Tuning a nanobody against Adeg_1019

The target is the UPF0235 protein Adeg_1019 from Ammonifex: MSNAVWQEALREGAGGKTFIHLRVTPRSSTLALEAGEGFLRVRLTAPPVEGKANELLLEFLSRVLDIPARRLQLVKGLKGREKVVLVDMPLPLVAEKIEKALS

The starting binder is a nanobody, numbered sequentially along its chain: QVQLQESGGGLVQAGGSLRLSCAASRSISSFVMTNWYRQPPGMQRELVATIIGSGSTYYADSVKGRFTISRDRARNTVYLQMNSLKPEDTGVYYCNALDLNRSLGRTEDYWGQGTQVTVSS

Folding the sequences together gives this model.
């Protein structure tokens, strides 16, 4: 189906929600979304301290997806760079918005 | 294109207060984050305070409890209230904003020209 493309980072969740599998690259010059193989990469600037990088991640993603940040939840990888975010949005719509951001 | 203009710097005695303003040329509602940096004489630029789009704020340890970042969306302005100023707070203060370009999936980085703060002992 999809071969080693970024769309494999998206997994269907219960209740019409979507899991996004991410890798975070810290200490970048900009906030950016990039395609990976079976994951999506988010570059974050050098954020303020501990715990606040996750807030910045969710703020950035909420703006990419054009939904309130409260509709995103970090469900895996609180302390690590490999993260899973649950989005209260159906997978086809998540894919559409991410595809636009990657073009 | 966003233009940022800092103001409110000046000479102040230790223990005094200043409020810096960062006026944006258009709405600040789209900013993912806005930062205040400072560059002390002969030193590298350092992050002082951050406000992200949600309203959450972050501070360097050296200024925590003394400085407050805030914004006024109606005036398209971000502020840095600096209380209990110390000589080590001396430097050029810069406003920096990261605004999302949704079609590129990345933020674009904007900087003001800086405002001098000098704290005398």
């Amino acid at each position: 189906m999809s071969n080693a493309v970024w769309q494999e980072a998206l997994r269907e969740g219960a209740g019409g929600k979507t899991f996004i599998h991410l890798r975070v690259t810290p200490r970048s010059s900009t906030l950016a979304l990039e395609a990976g193989e079976g994951f999506l990469r988010v570059r974050l600037t050098a954020p303020p301290v501990e715990g606040k990088a996750n807030e910045l991640l969710l703020e950035f993603l909420s703006r990419v997806l054009d939904i309130p940040a409260r509709r995103l939840q970090l469900v895996k990888g609180l302390k690590g760079r490999e993260k899973v975010v649950l989005v209260d949005m159906p997978l086809p719509l998540v894919a559409e918005k991410i595809e636009k951001a990657l073009s | 294109q966003v233009q940022l203009q800092e103001s409110g710097g000046g000479l102040v005695q230790a223990g005094g207060s200043l409020r810096l303003s960062c006026a944006a040329s258009r709405s600040i509602s789209s900013f993912v984050m806005t930062n205040w940096y400072r560059q002390p004489p002969g030193m590298q630029r350092e992050l002082v305070a951050t406000i992200i789009g949600s309203g959450s704020t972050y501070y360097a340890d050296s200024v925590k409890g003394r400085f407050t970042i805030s914004r006024d969306r109606a005036r398209n302005t971000v502020y840095l209230q600096m209380n209990s100023l110390k000589p080590e707070d001396t430097g050029v203060y810069y406003c920096n904003a990261l605004d999302l370009n949704r079609s590129l999936g990345r933020t674009e980085d904007y900087w003001g020209q800086g405002t001098q703060v000098t704290v005398s002992s």

The site spans a target helix carrying E55, E59 and R63, a loop around P48, and a stretch running from L31 into a strand. The binder's CDR1 meets target R63, its CDR2 faces E55 and E59, and its CDR3 makes backbone hydrogen bonds with target L31 and L33. Every structure and outcome here comes from a prediction model, not an assay. Each round mutates the incumbent, the best binder so far.

Round 1 makes V32P and Y58R. Compared with the incumbent, this binder shows a large loss of predicted affinity, and no reliable pose emerges. Binder V32 had packed against target L31 and R63, while Y58 lay against P48 and K52 and hydrogen-bonded to E55. Proline could distort CDR1, and arginine could repel K52, but the effects can't be separated.

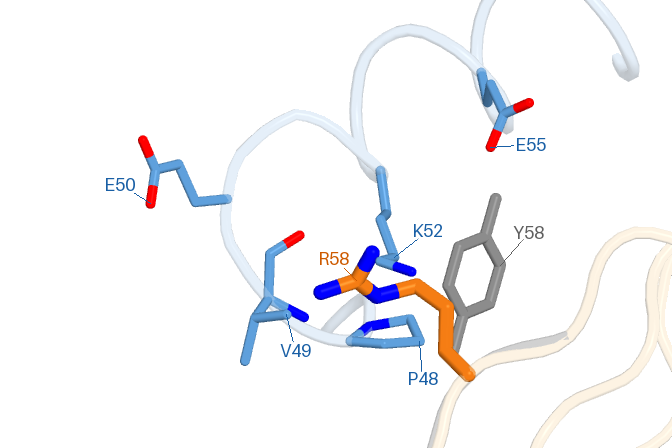
Y58R laid onto the earlier pose near target P48, K52 and E55, with the old side chain gray, the new one orange and target residues blue. Dashes in these pictures mark polar contacts in a single prediction; the description keeps to bonds found in a majority of the models.

Round 2 pairs Y58R with G105S. When these are modeled, the complex is strongly destabilized, again without a dependable pose. Binder G105 had made backbone hydrogen bonds with target L33 and A101, where a side chain may not fit. Y58R is a suspect in both rounds, though untested alone.

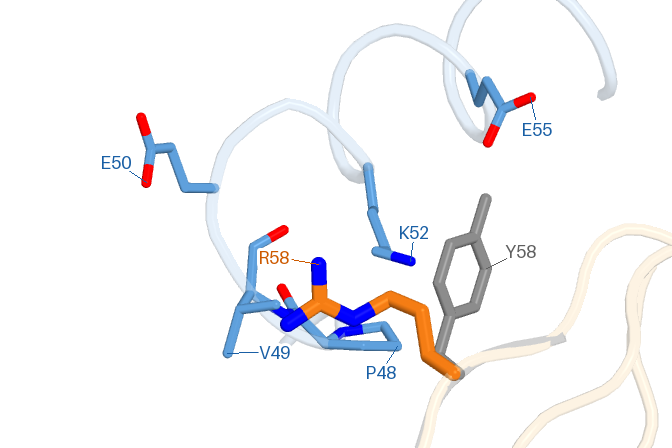
Y58R laid onto the earlier pose beside target P48, V49, K52 and E55.

Round 3 tries S30E. The variant is predicted to bind far less strongly and has no trustworthy pose. Binder S30 only grazed target R63. A glutamate might be expected to pair with that arginine, so the contacts don't explain the loss.

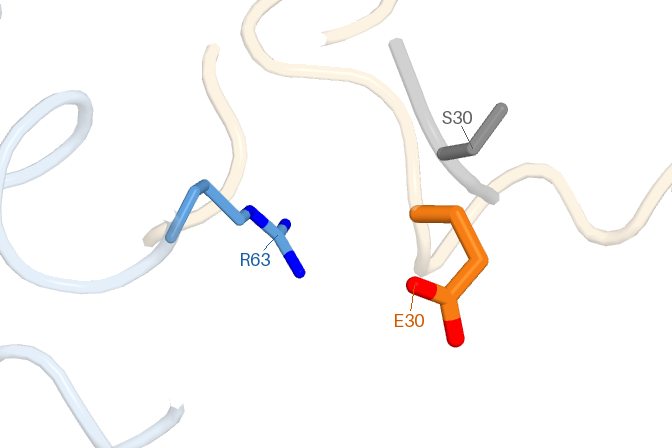
S30E beside target R63.

Round 4 makes S103V. Predicted affinity falls sharply, and the model cannot place the binder with confidence. The binder's serine only brushed target K100, A101 and S103, so the cause may lie within CDR3, where a branched valine could restrict the backbone.

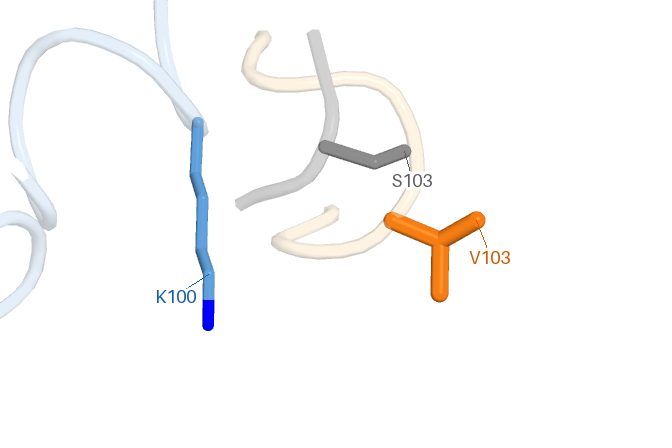
Binder S103V laid onto the earlier pose near target K100.

Round 5 tests S30R. The modeled complex is stabilized, and this becomes the incumbent. Binder R30 forms a backbone hydrogen bond to target R63, which serine only grazed. Elsewhere, binder R102 gains a salt bridge with target D66, while Y58 loses its packing on K52. The benefit may be indirect, through a small shift in how the loops sit.

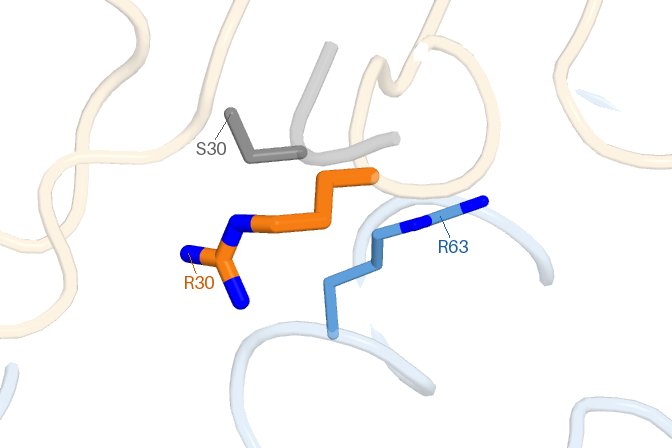
S30R next to target R63.

Round 6 makes F31N. The prediction is much weaker binding, with no convincing pose. Binder F31 had hydrogen-bonded to target R63 through its backbone, which asparagine could also do. Perhaps the ring helps hold CDR1 in shape.

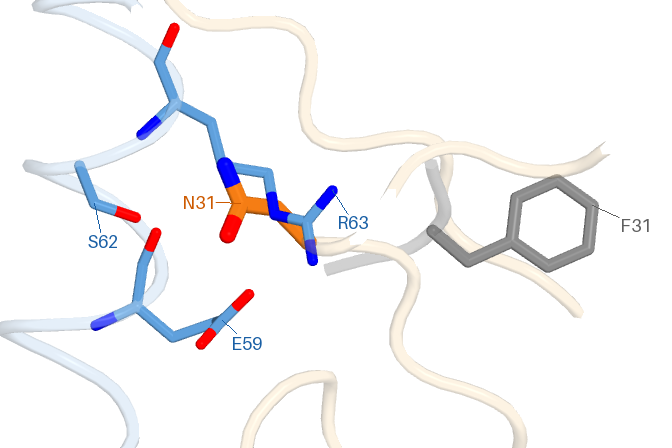
F31N laid onto the earlier pose near target E59, S62 and R63.

Round 7 combines I52F and G105I. Against the incumbent, computed affinity drops steeply, and the pose is unresolved. Binder I52 had packed on target L56 and E59, and G105 lay backbone to backbone with L33 and A101. Both mutations add bulk, and either could crowd the interface.

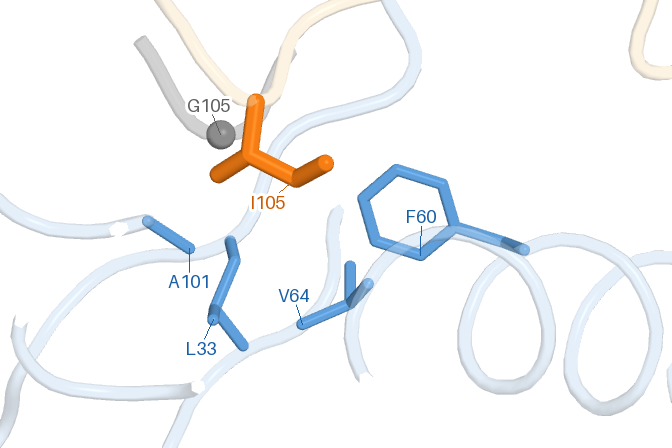
G105I among target L33, F60, V64 and A101.

Round 8 tries S103A. The modeled complex is essentially unaffected, and the incumbent stays. In the incumbent, the binder's serine has a backbone hydrogen bond to the target's own S103, whereas alanine makes only glancing contact. Both that bond and the hydroxyl look dispensable, and a small residue seems to suffice.

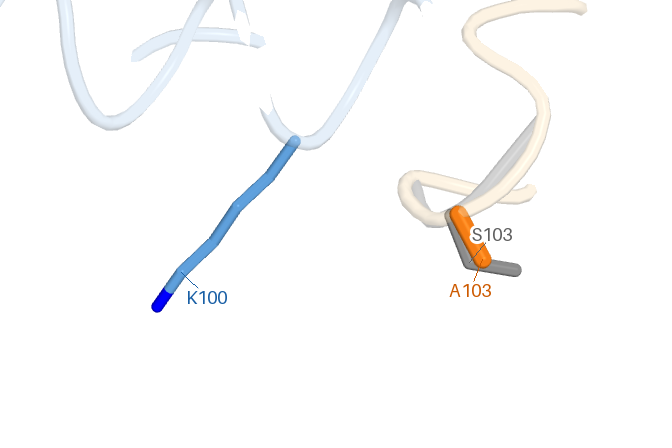
Binder S103A near target K100.

Round 9 makes V32S and R102Y. This variant is expected to bind far more weakly, and it yields no reliable pose. Serine gives up the hydrophobic bulk that binder V32 set against target L31 and R63, and tyrosine cannot replace R102's salt bridge with target D66. Either could be responsible.

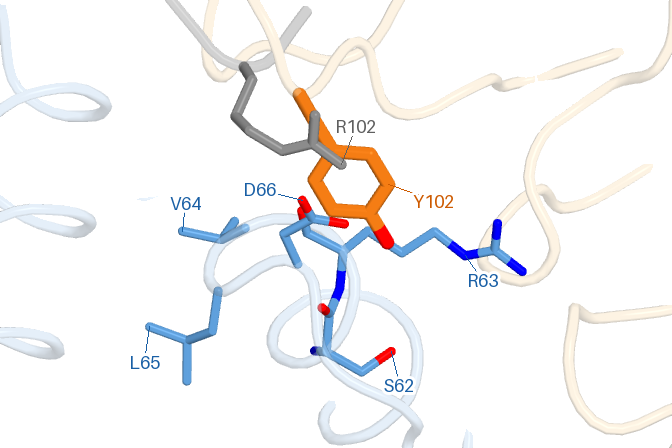
R102Y laid onto the earlier pose near target R63, V64 and D66.

Round 10 brings L98A and L104I. The binder gains predicted affinity and becomes the incumbent. Binder L98 had packed on target L31, which alanine hardly reaches, and position 104 only skims target A101 before and after. Binder R106 gains a salt bridge with target E34, M33 packs on T45 and Y58 regains K52, while T107 loses its hydrogen bonds to target T30. The loops may be settling differently, though neither mutation can take the credit alone.

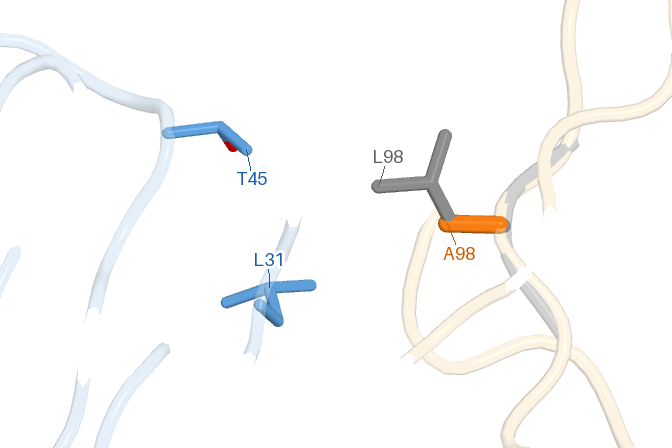
L98A near target L31 and T45.

Round 11 tests F31T. In the model, the complex is destabilized. Threonine keeps the backbone hydrogen bond to target R63, but neighboring binder R30 loses its own. Together with F31N, this suggests that the phenylalanine supports CDR1 in a way smaller polar residues cannot.

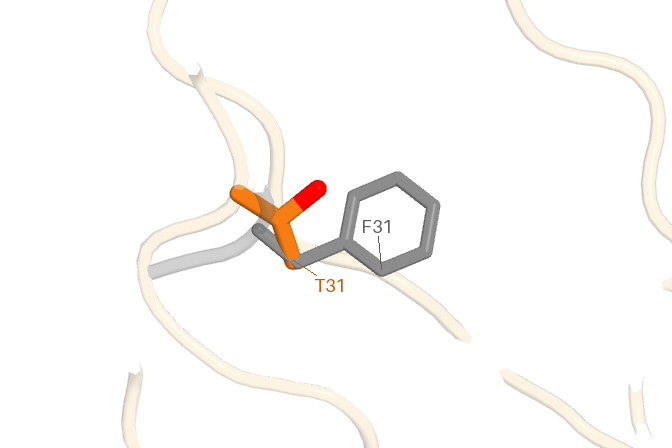
F31T, with no target residue close enough to be drawn.

Round 12 makes I52L and Y58F. The variant is predicted to bind more strongly and takes over as incumbent. Binder position 52 shifts its packing from target E55 and L56 to E55 and E59. F58 gives up tyrosine's hydrogen bond to the K52 backbone but packs against P48, K52 and E55. Binder G53 and S54 gain hydrogen bonds to target E59, and framework L47 meets target P47, while binder R30 and F31 lose their bonds to R63 and M33 leaves T45. A better-seated CDR2 plausibly outweighs those losses, with the credit belonging to the pair.

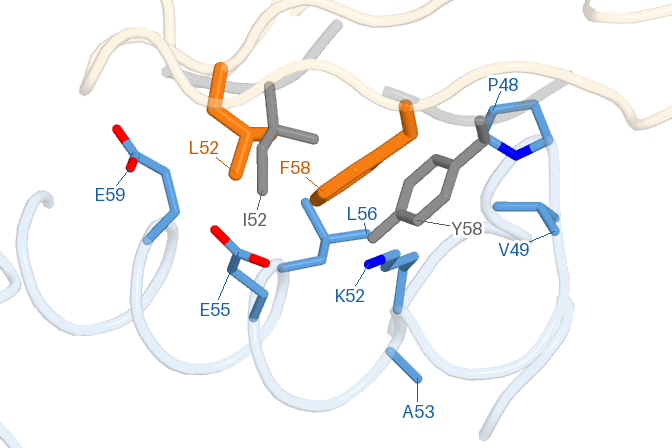
Y58F and I52L beside target P48, K52, E55, L56 and E59.

Round 13 combines R30Q and S54D. Predicted affinity falls far below the incumbent's, and the binder adopts a different pose. Binder S54 had hydrogen-bonded to target E59, but D54 merely brushes Q73. Position 30 moves from the edge of target R63 to a backbone hydrogen bond with K76. Repulsion between aspartate and E59 is plausible, though R30Q may contribute.

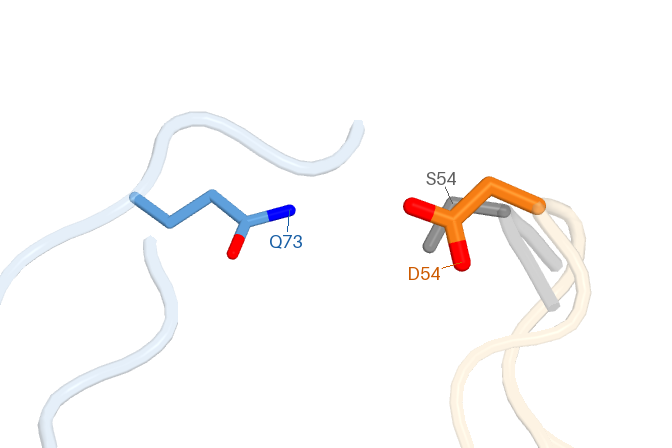
S54D near target Q73, with the old binder laid onto the new pose.

Round 14 makes S56Y and R102Q. When they are modeled, the complex loses stability. Binder Y56 packs on target E55 where serine hydrogen-bonded to it. Q102 keeps the hydrogen bond to target R63's backbone but loses the packing and salt bridge with D66. Each mutation removes a polar interaction with an acidic residue, so both may cost something.

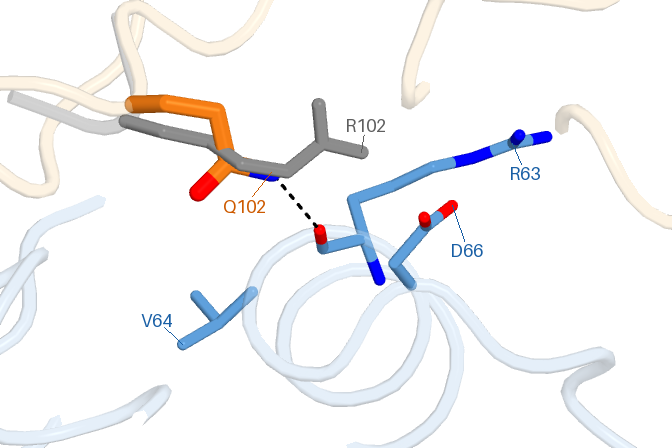
R102Q beside target R63, V64 and D66.

Round 15 tries S54E. The prediction is far weaker binding, with no credible pose. An acid replaces the binder hydroxyl that bonded to target E59, with E55 also nearby. This single mutation supports the idea that negative charge is unwelcome here.

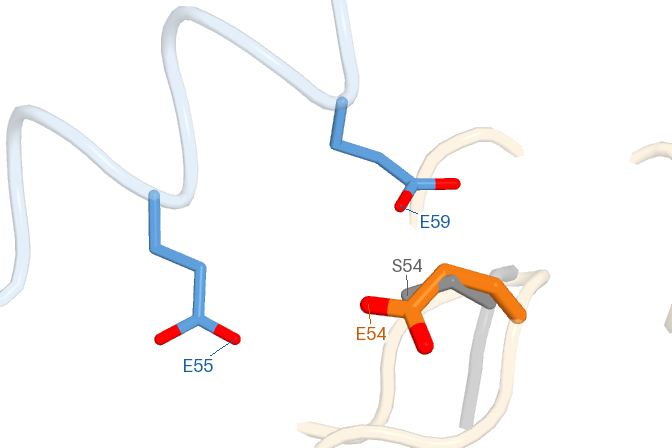
S54E laid onto the earlier pose near target E55 and E59.

Round 16 pairs F58V with S103R. The binder shows a large loss of computed affinity. Binder V58 keeps target P48 and K52 and adds V49, but no longer reaches E55. L52 slips from target E59 to L56, and G53 and the S54 side chain lose their bonds to E59. Binder R103, like serine, hardly meets the target. The changes cluster in CDR2, pointing toward the missing ring, though the arginine isn't cleared.

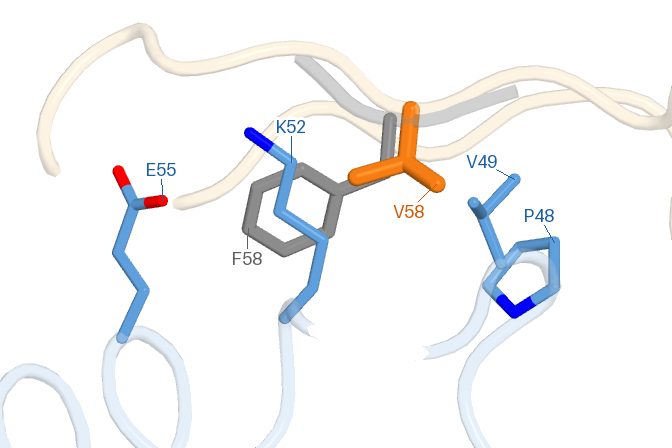
F58V beside target P48, V49, K52 and E55.

Round 17 makes S54R and F58Y. The modeled complex is less stable. Binder Y58 keeps the ring's packing and adds a hydrogen bond to target E55. R54 packs on target E59 and A69 and keeps its backbone bond to E59, but forms no salt bridge, and the E59 bonds from the serine hydroxyl and binder G53 disappear. Opposite charge may be no substitute for serine's close fit, although the tyrosine could also matter.

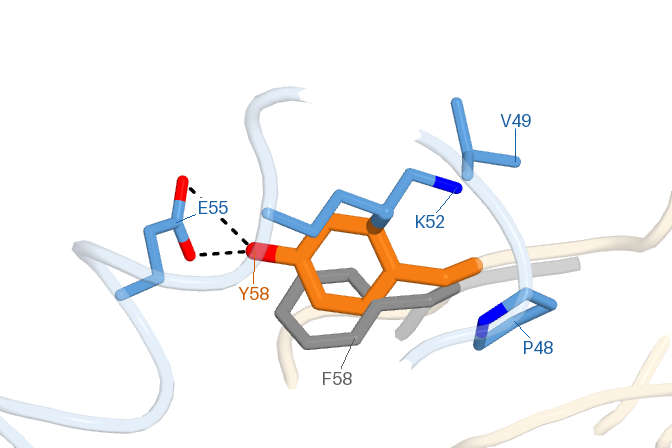
F58Y beside target P48, V49, K52 and E55.

Round 18 combines S103A and G105H. The variant is predicted to bind much less strongly. Binder A103 stays peripheral. H105 still bonds to target L33 and packs on A101 and L102, but loses glycine's backbone bond with A101. Binder V32, G53 and L100 also lose contacts with target R63, E59 and F60, respectively. Since S103A was neutral on an earlier incumbent, the histidine is the likelier cause, perhaps by wedging the surfaces apart.

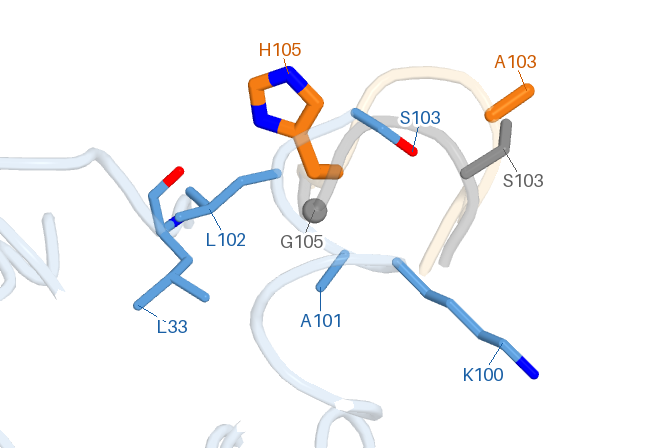
Binder G105H and S103A near target L33, K100, A101, L102 and S103.

The best design is the round 12 binder, carrying S30R, I52L, Y58F, L98A and L104I. It has a confidently modeled interface and is predicted to bind far better than the start: QVQLQESGGGLVQAGGSLRLSCAASRSISRFVMTNWYRQPPGMQRELVATILGSGSTFYADSVKGRFTISRDRARNTVYLQMNSLKPEDTGVYYCNAADLNRSIGRTEDYWGQGTQVTVSS

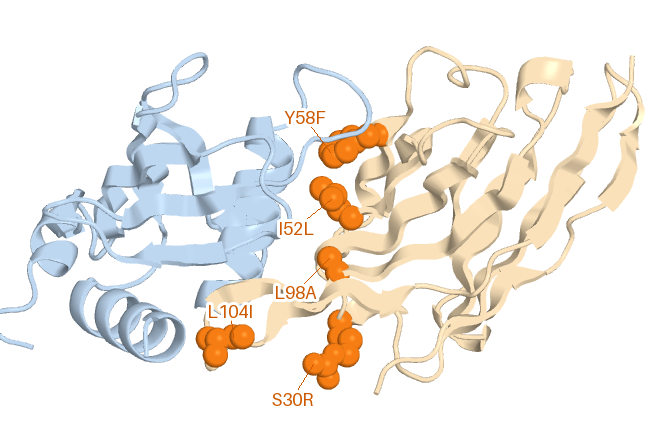
The final complex, with the target pale blue, the binder pale orange and the side chains that differ from the start as orange spheres.

For this target, the predictions favor a CDR2 fitted closely to the acidic helix face. That means leucine at binder position 52 together with phenylalanine at 58, whose ring lies against target P48, K52 and E55, and small serines at 54 and 56 bonding to E59 and E55. In CDR3, they favor glycine at 105 for backbone bonds with target L33 and A101, arginines at 102 and 106 facing D66 and E34, and the pairing of A98 with I104. Binder L100 and T107, never varied, pack around target F60. CDR1 does best with R30, F31 and V32, the valine resting on target L31 and R63.

The predictions argue against acids at binder positions 30 and 54, smaller polar residues at 31, and anything bulkier than serine or alanine at 103. Replacing G105, R102 or V32, or removing the ring at 58, also looks unfavorable, though those changes were only seen alongside other mutations.